# Designing an antibody against the crAss001_48 related protein

One aspartate on the crAss001_48 related protein of Limosilactobacillus oris meets two loops of the starting antibody Fv at once. It lies in a mostly helical site that mixes charged and hydrophobic side chains. None of these antibodies has been made or tested, and all structures and binding effects are computed.

Target sequence: MSAKETVNDFIQGVKAGKYEVVASTVDTFSGQPEFTFTVNVKKDLELLERLEDEFNDLSEKRERLDRFMSKNVFAGLSQEERYAMFRQHDGMTDYMVALNKRIELIKKRSIQQF

Starting Fv: VH: QVQLQESGPGLVKPSETLSLTCTVSGGSFRIGIYPWGWIRQPPGKGLEWIGSIYSDGVTDYNPSLKSRVTISVDTSKNQFSLKMNSMTAADTAVYYCARLERIRYGDSDQYSRSLFAYWGQGTLVTVSS VL: QSALTQPPSVSGAPGQRVAISCTGSSAKIGPDYDVHWYQQLPRTAPKLLIYGNNQRASGVPDRFSGSQSGTSASLVITGLQPEDEADYFCQSSGYDIDDTVFGTGTKVTVL

Modelled complex:
């Protein structure tokens, strides 16, 4: 992408609300102005909020399930029911690991500089 | 790569409070996914469980230490911490943080009770006047 | 609650068999409890070796085996290798986490 195309993408993204400018700097040390604009990608911020909420909801439920599985009443359940709950617990763990990875990747791309 | 790293002072005076922090790092691991624990090992001796914590702040403590131990969590920093009051020479030990897990027995319908699957490298804490 | 009792040390020549006992003073070993075993190489953190009495952790050679009977558990190393020289700890785990007790530890020496 050419420098002209990059500047136009930045301008159009700010106008459309795709980018939220969170910082701007200018450096004239080299004798020419160098401008840096740090932006958040708005759709990524909305997606991050939803994924963080889903992660926190799963965490709360998994923690309560894990503590229940440490009680004598759990030991008294049938083998089939105990196994199903352990499978549920494992599934929630795998889901949370995947959600956390998605959150990390989106955080990395949601801060851009122009 | 999951990393658990203990940090804090290596020297504590008698009667003072020990404060240690465990930082969890690595792409796929986060405080809210697993419960976490503290274990200590006096030099040349065995292991002693101190306590464990969930990300919602629910704790379990070794009954013999409960009166002087507090474990806390800071999910925003991906950290959990140990405070132990009234330190004595008997508390000199390597302190480990670790992750609790349950493991399925091969292809069976059975799972293990909780165990410590991943450990930090440990930090030596010496209590000396 | 008292730690689980283990012999302080055992030794064997390369290729030999050694066994490490783990016994509870309060019957913390039985049908309602798991015994887990950890290997601690010199100057390192413990590493899970055996879980659920007799299940090998990922990557653990089949010369390591665990068993439980009555109020006692055992870790057996067959075909002893020089790299097996380490400290070994048992852990009893019940349904409640505050039922967690570690053993006193056993140093395995390879002669």
């Amino acid at each position: 992408m050419s420098a002209k195309e990059t500047v136009n993408d930045f301008i159009q993204g700010v106008k459309a609300g795709k980018y939220e400018v969170v910082a701007s700097t200018v450096d004239t040390f080299s004798g020419q102005p160098e401008f840096t604009f740090t932006v958040n990608v708005k759709k990524d911020l909305e997606l991050l909020e939803r994924l963080e909420d889903e992660f926190n909801d799963l965490s709360e439920k998994r923690e309560r399930l894990d503590r229940f599985m440490s009680k004598n009443v759990f030991a008294g359940l049938s083998q089939e029911e105990r196994y199903a709950m352990f499978r549920q617990h494992d599934g929630m763990t795998d889901y949370m690991v995947a959600l956390n990875k998605r959150i990390e990747l989106i955080k990395k791309r949601s801060i851009q500089q122009f | 790569q999951v990393q658990l790293q203990e940090s804090g002072p290596g020297l504590v005076k008698p009667s003072e409070t020990l404060s240690l922090t465990c930082t969890v790092s690595g792409g796929s691991f986060r405080i809210g996914i697993y419960p976490w624990g503290w274990i200590r090992q006096p030099p040349g001796k065995g292991l002693e469980w101190i306590g464990s914590i969930y990300s919602d702040g629910v704790t379990d403590y070794n009954p013999s230490l409960k009166s002087r131990v507090t474990i806390s969590v800071d999910t925003s920093k991906n950290q959990f911490s140990l405070k132990m009051n009234s330190m004595t020479a008997a508390d000199t030990a390597v302190y480990y943080c670790a992750r609790l897990e349950r493991i399925r027995y091969g292809d069976s319908d059975q799972y293990s009770r909780s165990l410590f699957a991943y450990w930090g490298q440990g930090t030596l804490v010496t209590v000396s006047s | 609650q008292s730690a689980l009792t283990q012999p302080p040390s055992v030794s064997g020549a390369p290729g030999q068999r050694v066994a490490i006992s783990c016994t509870g003073s309060s019957a913390k070993i039985g049908p309602d409890y798991d015994v887990h075993w950890y290997q601690q190489l010199p100057r390192t953190a413990p590493k899970l070796l055996i879980y659920g009495n007799n299940q090998r952790a990922s990557g653990v050679p089949d010369r390591f085996s665990g068993s439980q009977s009555g109020t006692s558990a055992s870790l057996v190393i067959t075909g002893l290798q020089p790299e097996d020289e380490a400290d070994y700890f048992c852990q009893s785990s019940g349904y409640d986490i505050d039922d967690t007790v570690f053993g006193t530890g056993t140093k395995v020496t390879v002669l």

Numbering runs sequentially along each chain, with no antibody scheme. The aspartate, target D66, hydrogen bonds with heavy-chain Y54 in CDR-H2 and forms a salt bridge with heavy-chain R102 in CDR-H3. Each variant is built on the best design so far, called the parent.

## 1. Heavy-chain Y34R

Benchmarked against the parent, the Y34R variant ranks far lower for predicted binding. This CDR-H1 tyrosine rests on target T93, whereas arginine only grazes target D66 and H89. Heavy-chain I31 gains contacts, but G32 and I33 in that loop lose their backbone hydrogen bonds to target S59 and R62. A positive charge near target R62 may unsettle the loop. The mutation is dropped.

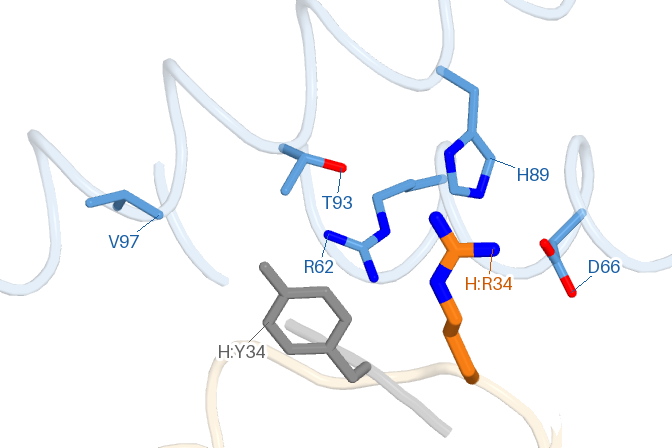
Heavy-chain Y34R, old side chain in gray and new in orange, with target R62, D66, H89 and T93 in blue. Here and below, any dashes link polar atoms that lie close in one sampled model; only those that persist from model to model count as bonds in the text.

## 2. Light-chain Y95L

Modelled binding of the Y95L variant shows a gain over the parent. In CDR-L3, tyrosine lies against target S70 and A75, and leucine keeps only the A75 contact. A compact aliphatic side chain may suit that alanine, but the contacts do not really explain the gain. Y95L is carried forward.

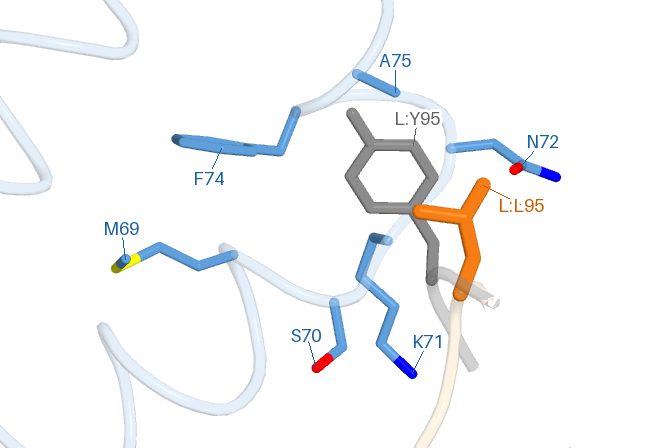
Light-chain Y95L with target S70, K71, N72 and A75.

## 3. Heavy-chain F29H and light-chain D98T

With F29H and D98T, the interface is predicted to bind better. Neither original residue has a steady target contact. The histidine just reaches target N100, and the threonine still has no partner.

Elsewhere, heavy-chain D109 gains a salt bridge to target R87 and heavy-chain Q110 settles against target Y83, while hydrogen bonds from heavy-chain G27 and R104 disappear. The benefit may be indirect and cannot be assigned to either mutation. Both are kept.

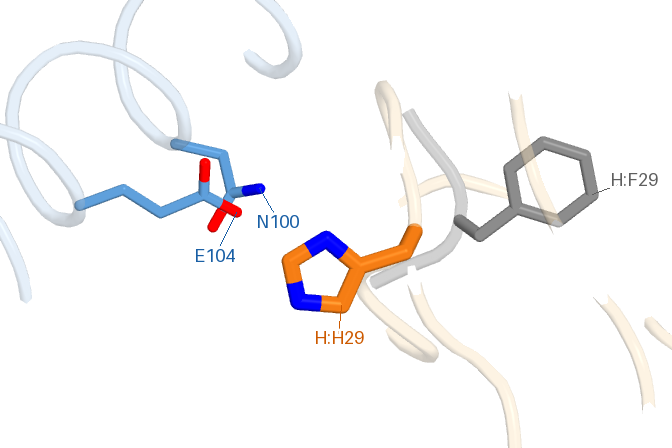
Heavy-chain F29H with target N100 and E104.

## 4. Heavy-chain Y34K

The Y34K variant ranks far below the parent for predicted binding. Tyrosine contacts target T93, but the lysine cannot be placed reliably, so its contacts offer no explanation. The parallel with arginine suggests that positive charge is unwelcome here. The parent stands.

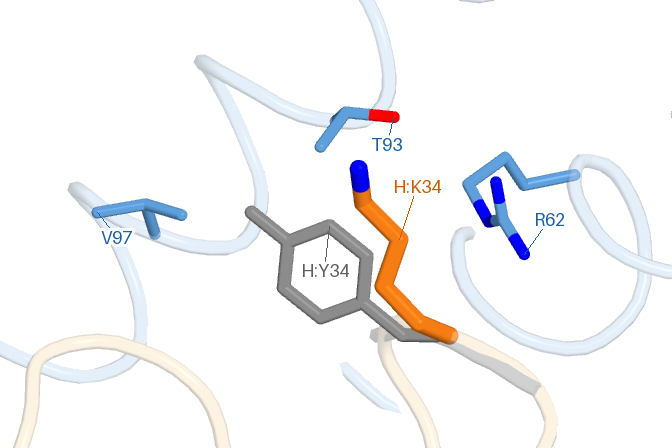
Heavy-chain Y34K with target R62, T93 and V97.

## 5. Heavy-chain R30F and G32K

For R30F with G32K, the computed binding result is a gain over the parent. Heavy-chain position 30 gives up a salt bridge to target E52 and packing against target F55 and N100, and now holds N100 through a backbone hydrogen bond alone. Lysine keeps glycine's backbone bond to target S59, lies along target F55 and hydrogen bonds to target N56, a plausible use of its hydrocarbon stem and polar tip.

Heavy-chain G26 and S28 also gain hydrogen bonds, to target N100 and E104 respectively. Both mutations are carried forward, with their separate contributions unknown.

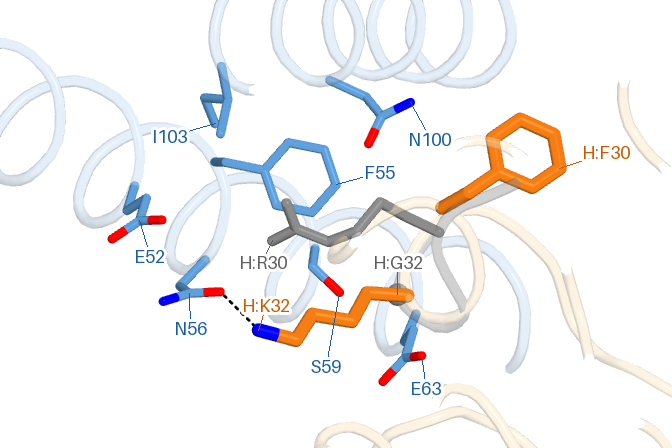
Heavy-chain G32K and R30F with target E52, F55, N56, S59 and N100.

## 6. Heavy-chain Y111W and light-chain D96Y

For the variant combining Y111W and D96Y, the interface is expected to bind about as well as the parent's. In CDR-H3, tryptophan preserves tyrosine's packing against target F86, R87 and D90 but lacks its hydrogen bond to D90. Light-chain position 96 trades a glancing contact with target S70 for a hydrogen bond to target N72. Heavy-chain R104 and D109 stop packing against target R87. Neither mutation is kept.

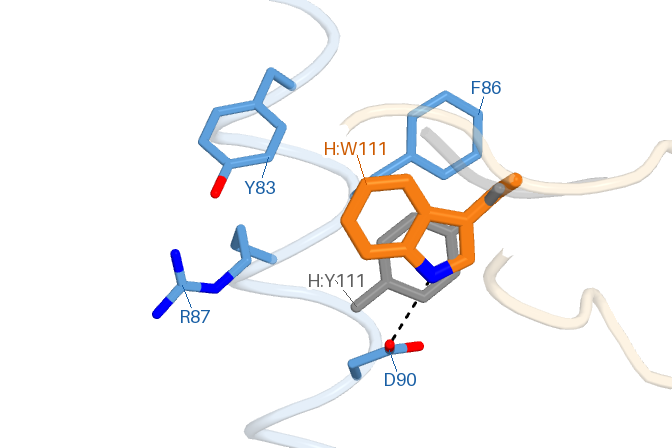
Heavy-chain Y111W with target Y83, F86, R87 and D90.

## 7. Heavy-chain Y111R and light-chain L95G

Compared with the parent, the variant with Y111R and L95G ranks lower for predicted binding. Arginine merely brushes target F86, losing the ring's packing and its bond to target D90. In this parent, light-chain L95 lies against target S70, K71, N72 and A75, with a backbone bond to S70, whereas glycine makes only faint contacts. Lost packing at either position could account for the decline, and both mutations are dropped.

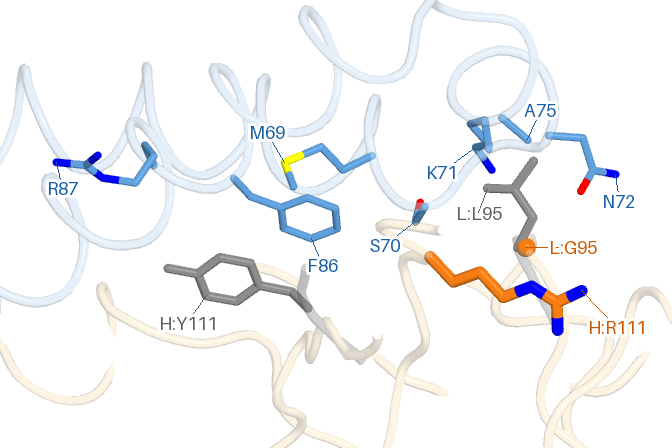
Light-chain L95G and heavy-chain Y111R with target S70, K71, N72, A75, F86 and R87.

## 8. Heavy-chain Y54E

Modelled binding of the Y54E variant shows a large loss relative to the parent. Tyrosine spans target E63, D66 and R67 and hydrogen bonds to D66, while glutamate finds no steady partner. The antibody shifts, and heavy-chain K32 loses its bonds to target N56 and S59. Removing the ring probably costs packing, and a carboxylate beside two acidic residues may add repulsion. Tyrosine stays.

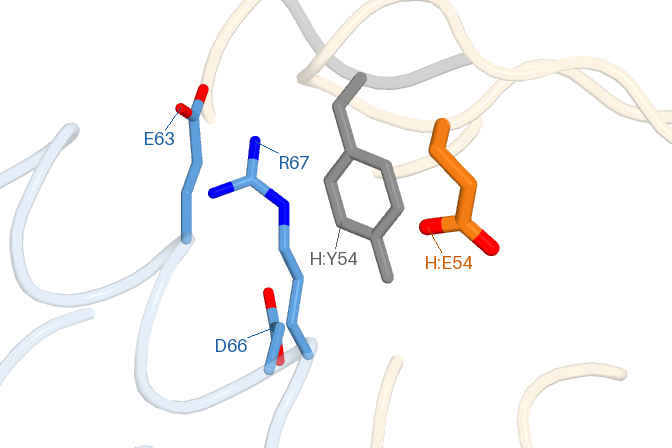
Heavy-chain Y54E with target E63, D66 and R67.

## 9. Heavy-chain Y54H and Y111M

With Y54H and Y111M, the interface is predicted to bind worse. Histidine contacts and hydrogen bonds to target E63 but no longer engages target D66 or R67. Methionine keeps target F86 and lets go of R87 and D90, although heavy-chain R104 gains a salt bridge to that aspartate. Each replacement covers less of its patch than tyrosine, so either may contribute. The parent is unchanged.

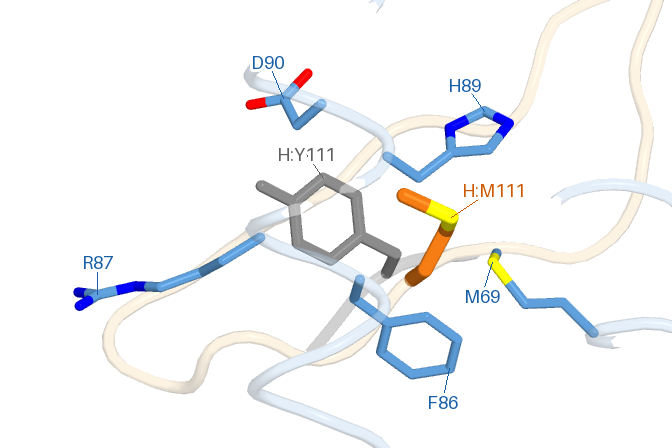
Heavy-chain Y111M with target M69, F86, R87 and D90.

## 10. Heavy-chain H29I and Q110S

Set against the parent, the variant with H29I and Q110S ranks far lower for computed binding. By now heavy-chain H29 is well engaged, lying against target E52, F55 and I103, with hydrogen bonds to E52 and, through its backbone, to target N100. Isoleucine touches target F55, V97 and N100 without those bonds, and heavy-chain G26 and S28 lose theirs to target N100 and E104.

Serine also retains little of glutamine's contact with target Y83. The disrupted CDR-H1 network is a plausible cause, but the two effects are not separated. Both mutations are dropped.

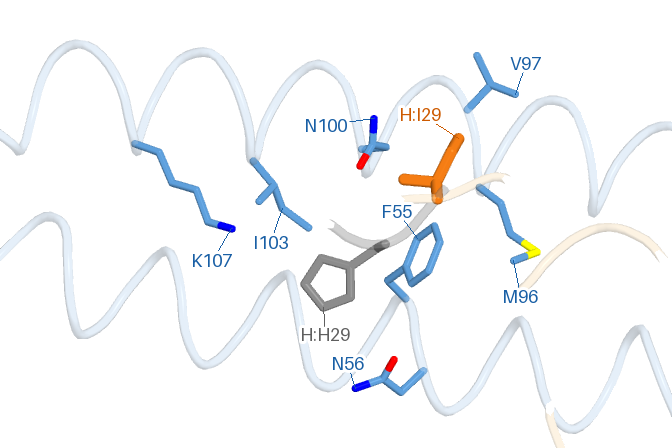
Heavy-chain H29I with target F55, V97, N100 and I103.

## 11. Heavy-chain Y34L and R104G

For Y34L with R104G, the predicted result is a large loss of binding. Leucine only skims target R62 and T93, where tyrosine rests against T93. Glycine removes a positive charge close to target R87, but also the packing against it. Heavy-chain D109 loses its salt bridge to target R87, and heavy-chain Q110 comes away from target Y83. The cost could arise in either loop, and neither mutation is kept.

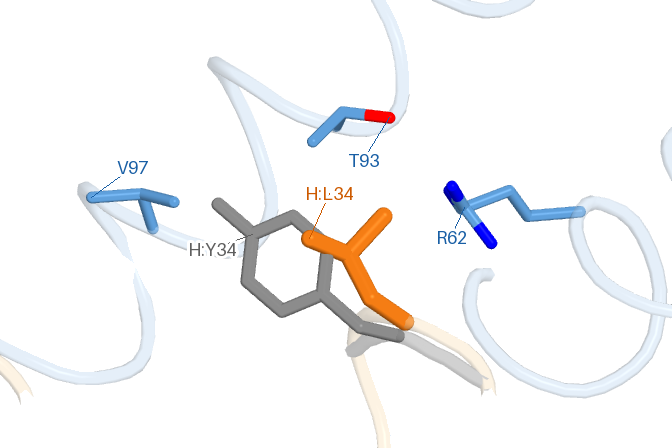
Heavy-chain Y34L with target R62, T93 and V97.

## 12. Heavy-chain Y111W

With Y111W alone, the modelled interface binds much as the parent's does. Tryptophan keeps the contacts with target F86, R87 and D90, this time including the hydrogen bond, and adds target Y83. Heavy-chain R104 and D109 lose their hold on target R87, which may offset that addition. The result also suggests that light-chain D96Y has little effect in variant 6. Tyrosine is retained.

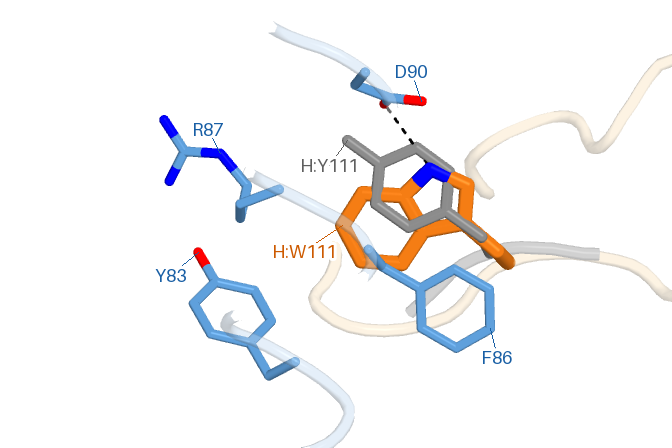
Heavy-chain Y111W beside target Y83, F86, R87 and D90.

## 13. Heavy-chain F30L and Y54R

Benchmarked against the parent, the variant with F30L and Y54R ranks far lower for predicted binding. Heavy-chain position 30 loses its backbone bond to target N100. Arginine hydrogen bonds to target S70 and the backbone of target D66 but does not reproduce tyrosine's packing across target E63, D66 and R67. This fits a need for the ring, although F30L may share the cost. The parent stands.

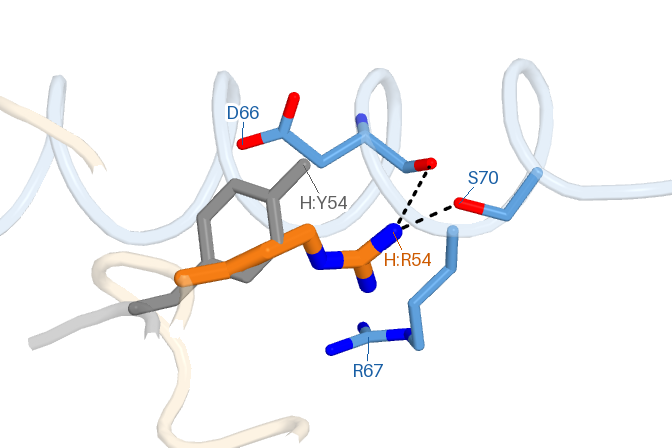
Heavy-chain Y54R with target D66, R67 and S70, the old binder laid onto the new pose.

## 14. Heavy-chain Y34S

Computed binding of the Y34S variant is roughly at parity with the parent. Serine gives up the packing against target T93 but hydrogen bonds to target E63. Its backbone also bonds to target R62, as heavy-chain I33 loses the equivalent bond. These polar contacts may compensate for the missing ring. Y34S is not carried forward.

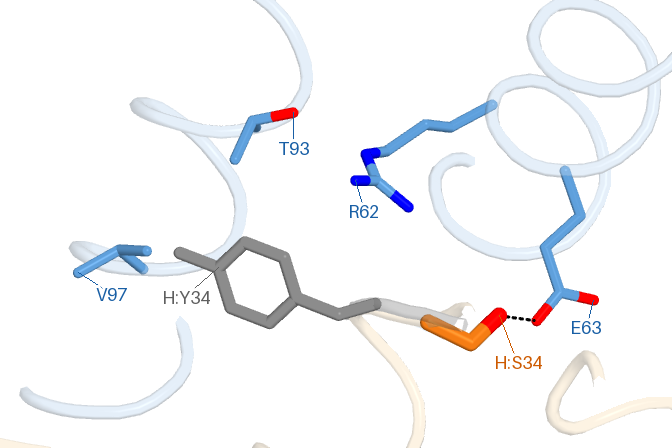
Heavy-chain Y34S with target R62, E63, T93 and V97.

## The final design

The best design is variant 5, which carries heavy-chain F29H, R30F and G32K with light-chain Y95L and D98T. It ranks far above the start for predicted binding, and its interface is modelled with confidence.

Final Fv: VH: QVQLQESGPGLVKPSETLSLTCTVSGGSHFIKIYPWGWIRQPPGKGLEWIGSIYSDGVTDYNPSLKSRVTISVDTSKNQFSLKMNSMTAADTAVYYCARLERIRYGDSDQYSRSLFAYWGQGTLVTVSS VL: QSALTQPPSVSGAPGQRVAISCTGSSAKIGPDYDVHWYQQLPRTAPKLLIYGNNQRASGVPDRFSGSQSGTSASLVITGLQPEDEADYFCQSSGLDITDTVFGTGTKVTVL

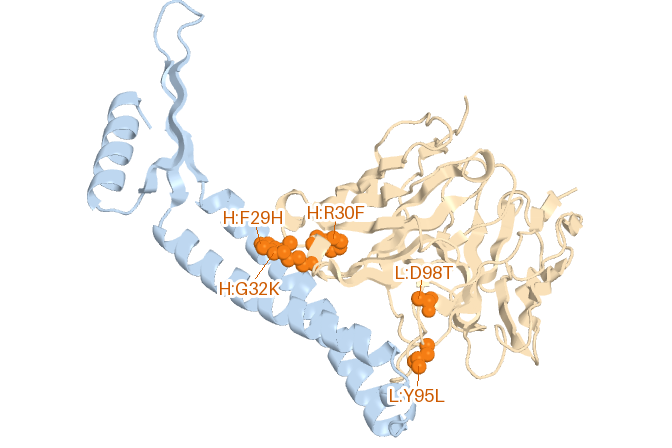
The final complex, target in pale blue and binder in pale orange, with side chains that differ from the start as orange spheres.

## What this target wants from a binder

Around target D66, the predictions favor tyrosine at heavy-chain 54, alongside the salt bridge from heavy-chain R102, which is never varied. Against target F86, R87 and D90, they favor a large aromatic at heavy-chain 111, with tyrosine and tryptophan about equal. Beside target A75, they prefer leucine to tyrosine at light-chain 95.

In CDR-H1, the favored combination is heavy-chain H29, F30 and K32, which packs around target F55 and hydrogen bonds to target E52, N56, S59 and N100. That evidence comes only from paired mutations.

Heavy-chain 34 accepts tyrosine or serine. The predictions argue most clearly against arginine or lysine there, and against glutamate at heavy-chain 54. Less certainly, the paired variants disfavor trading away the packing of heavy-chain Y54, Y111 or light-chain L95, even for a charge that looks complementary to the target.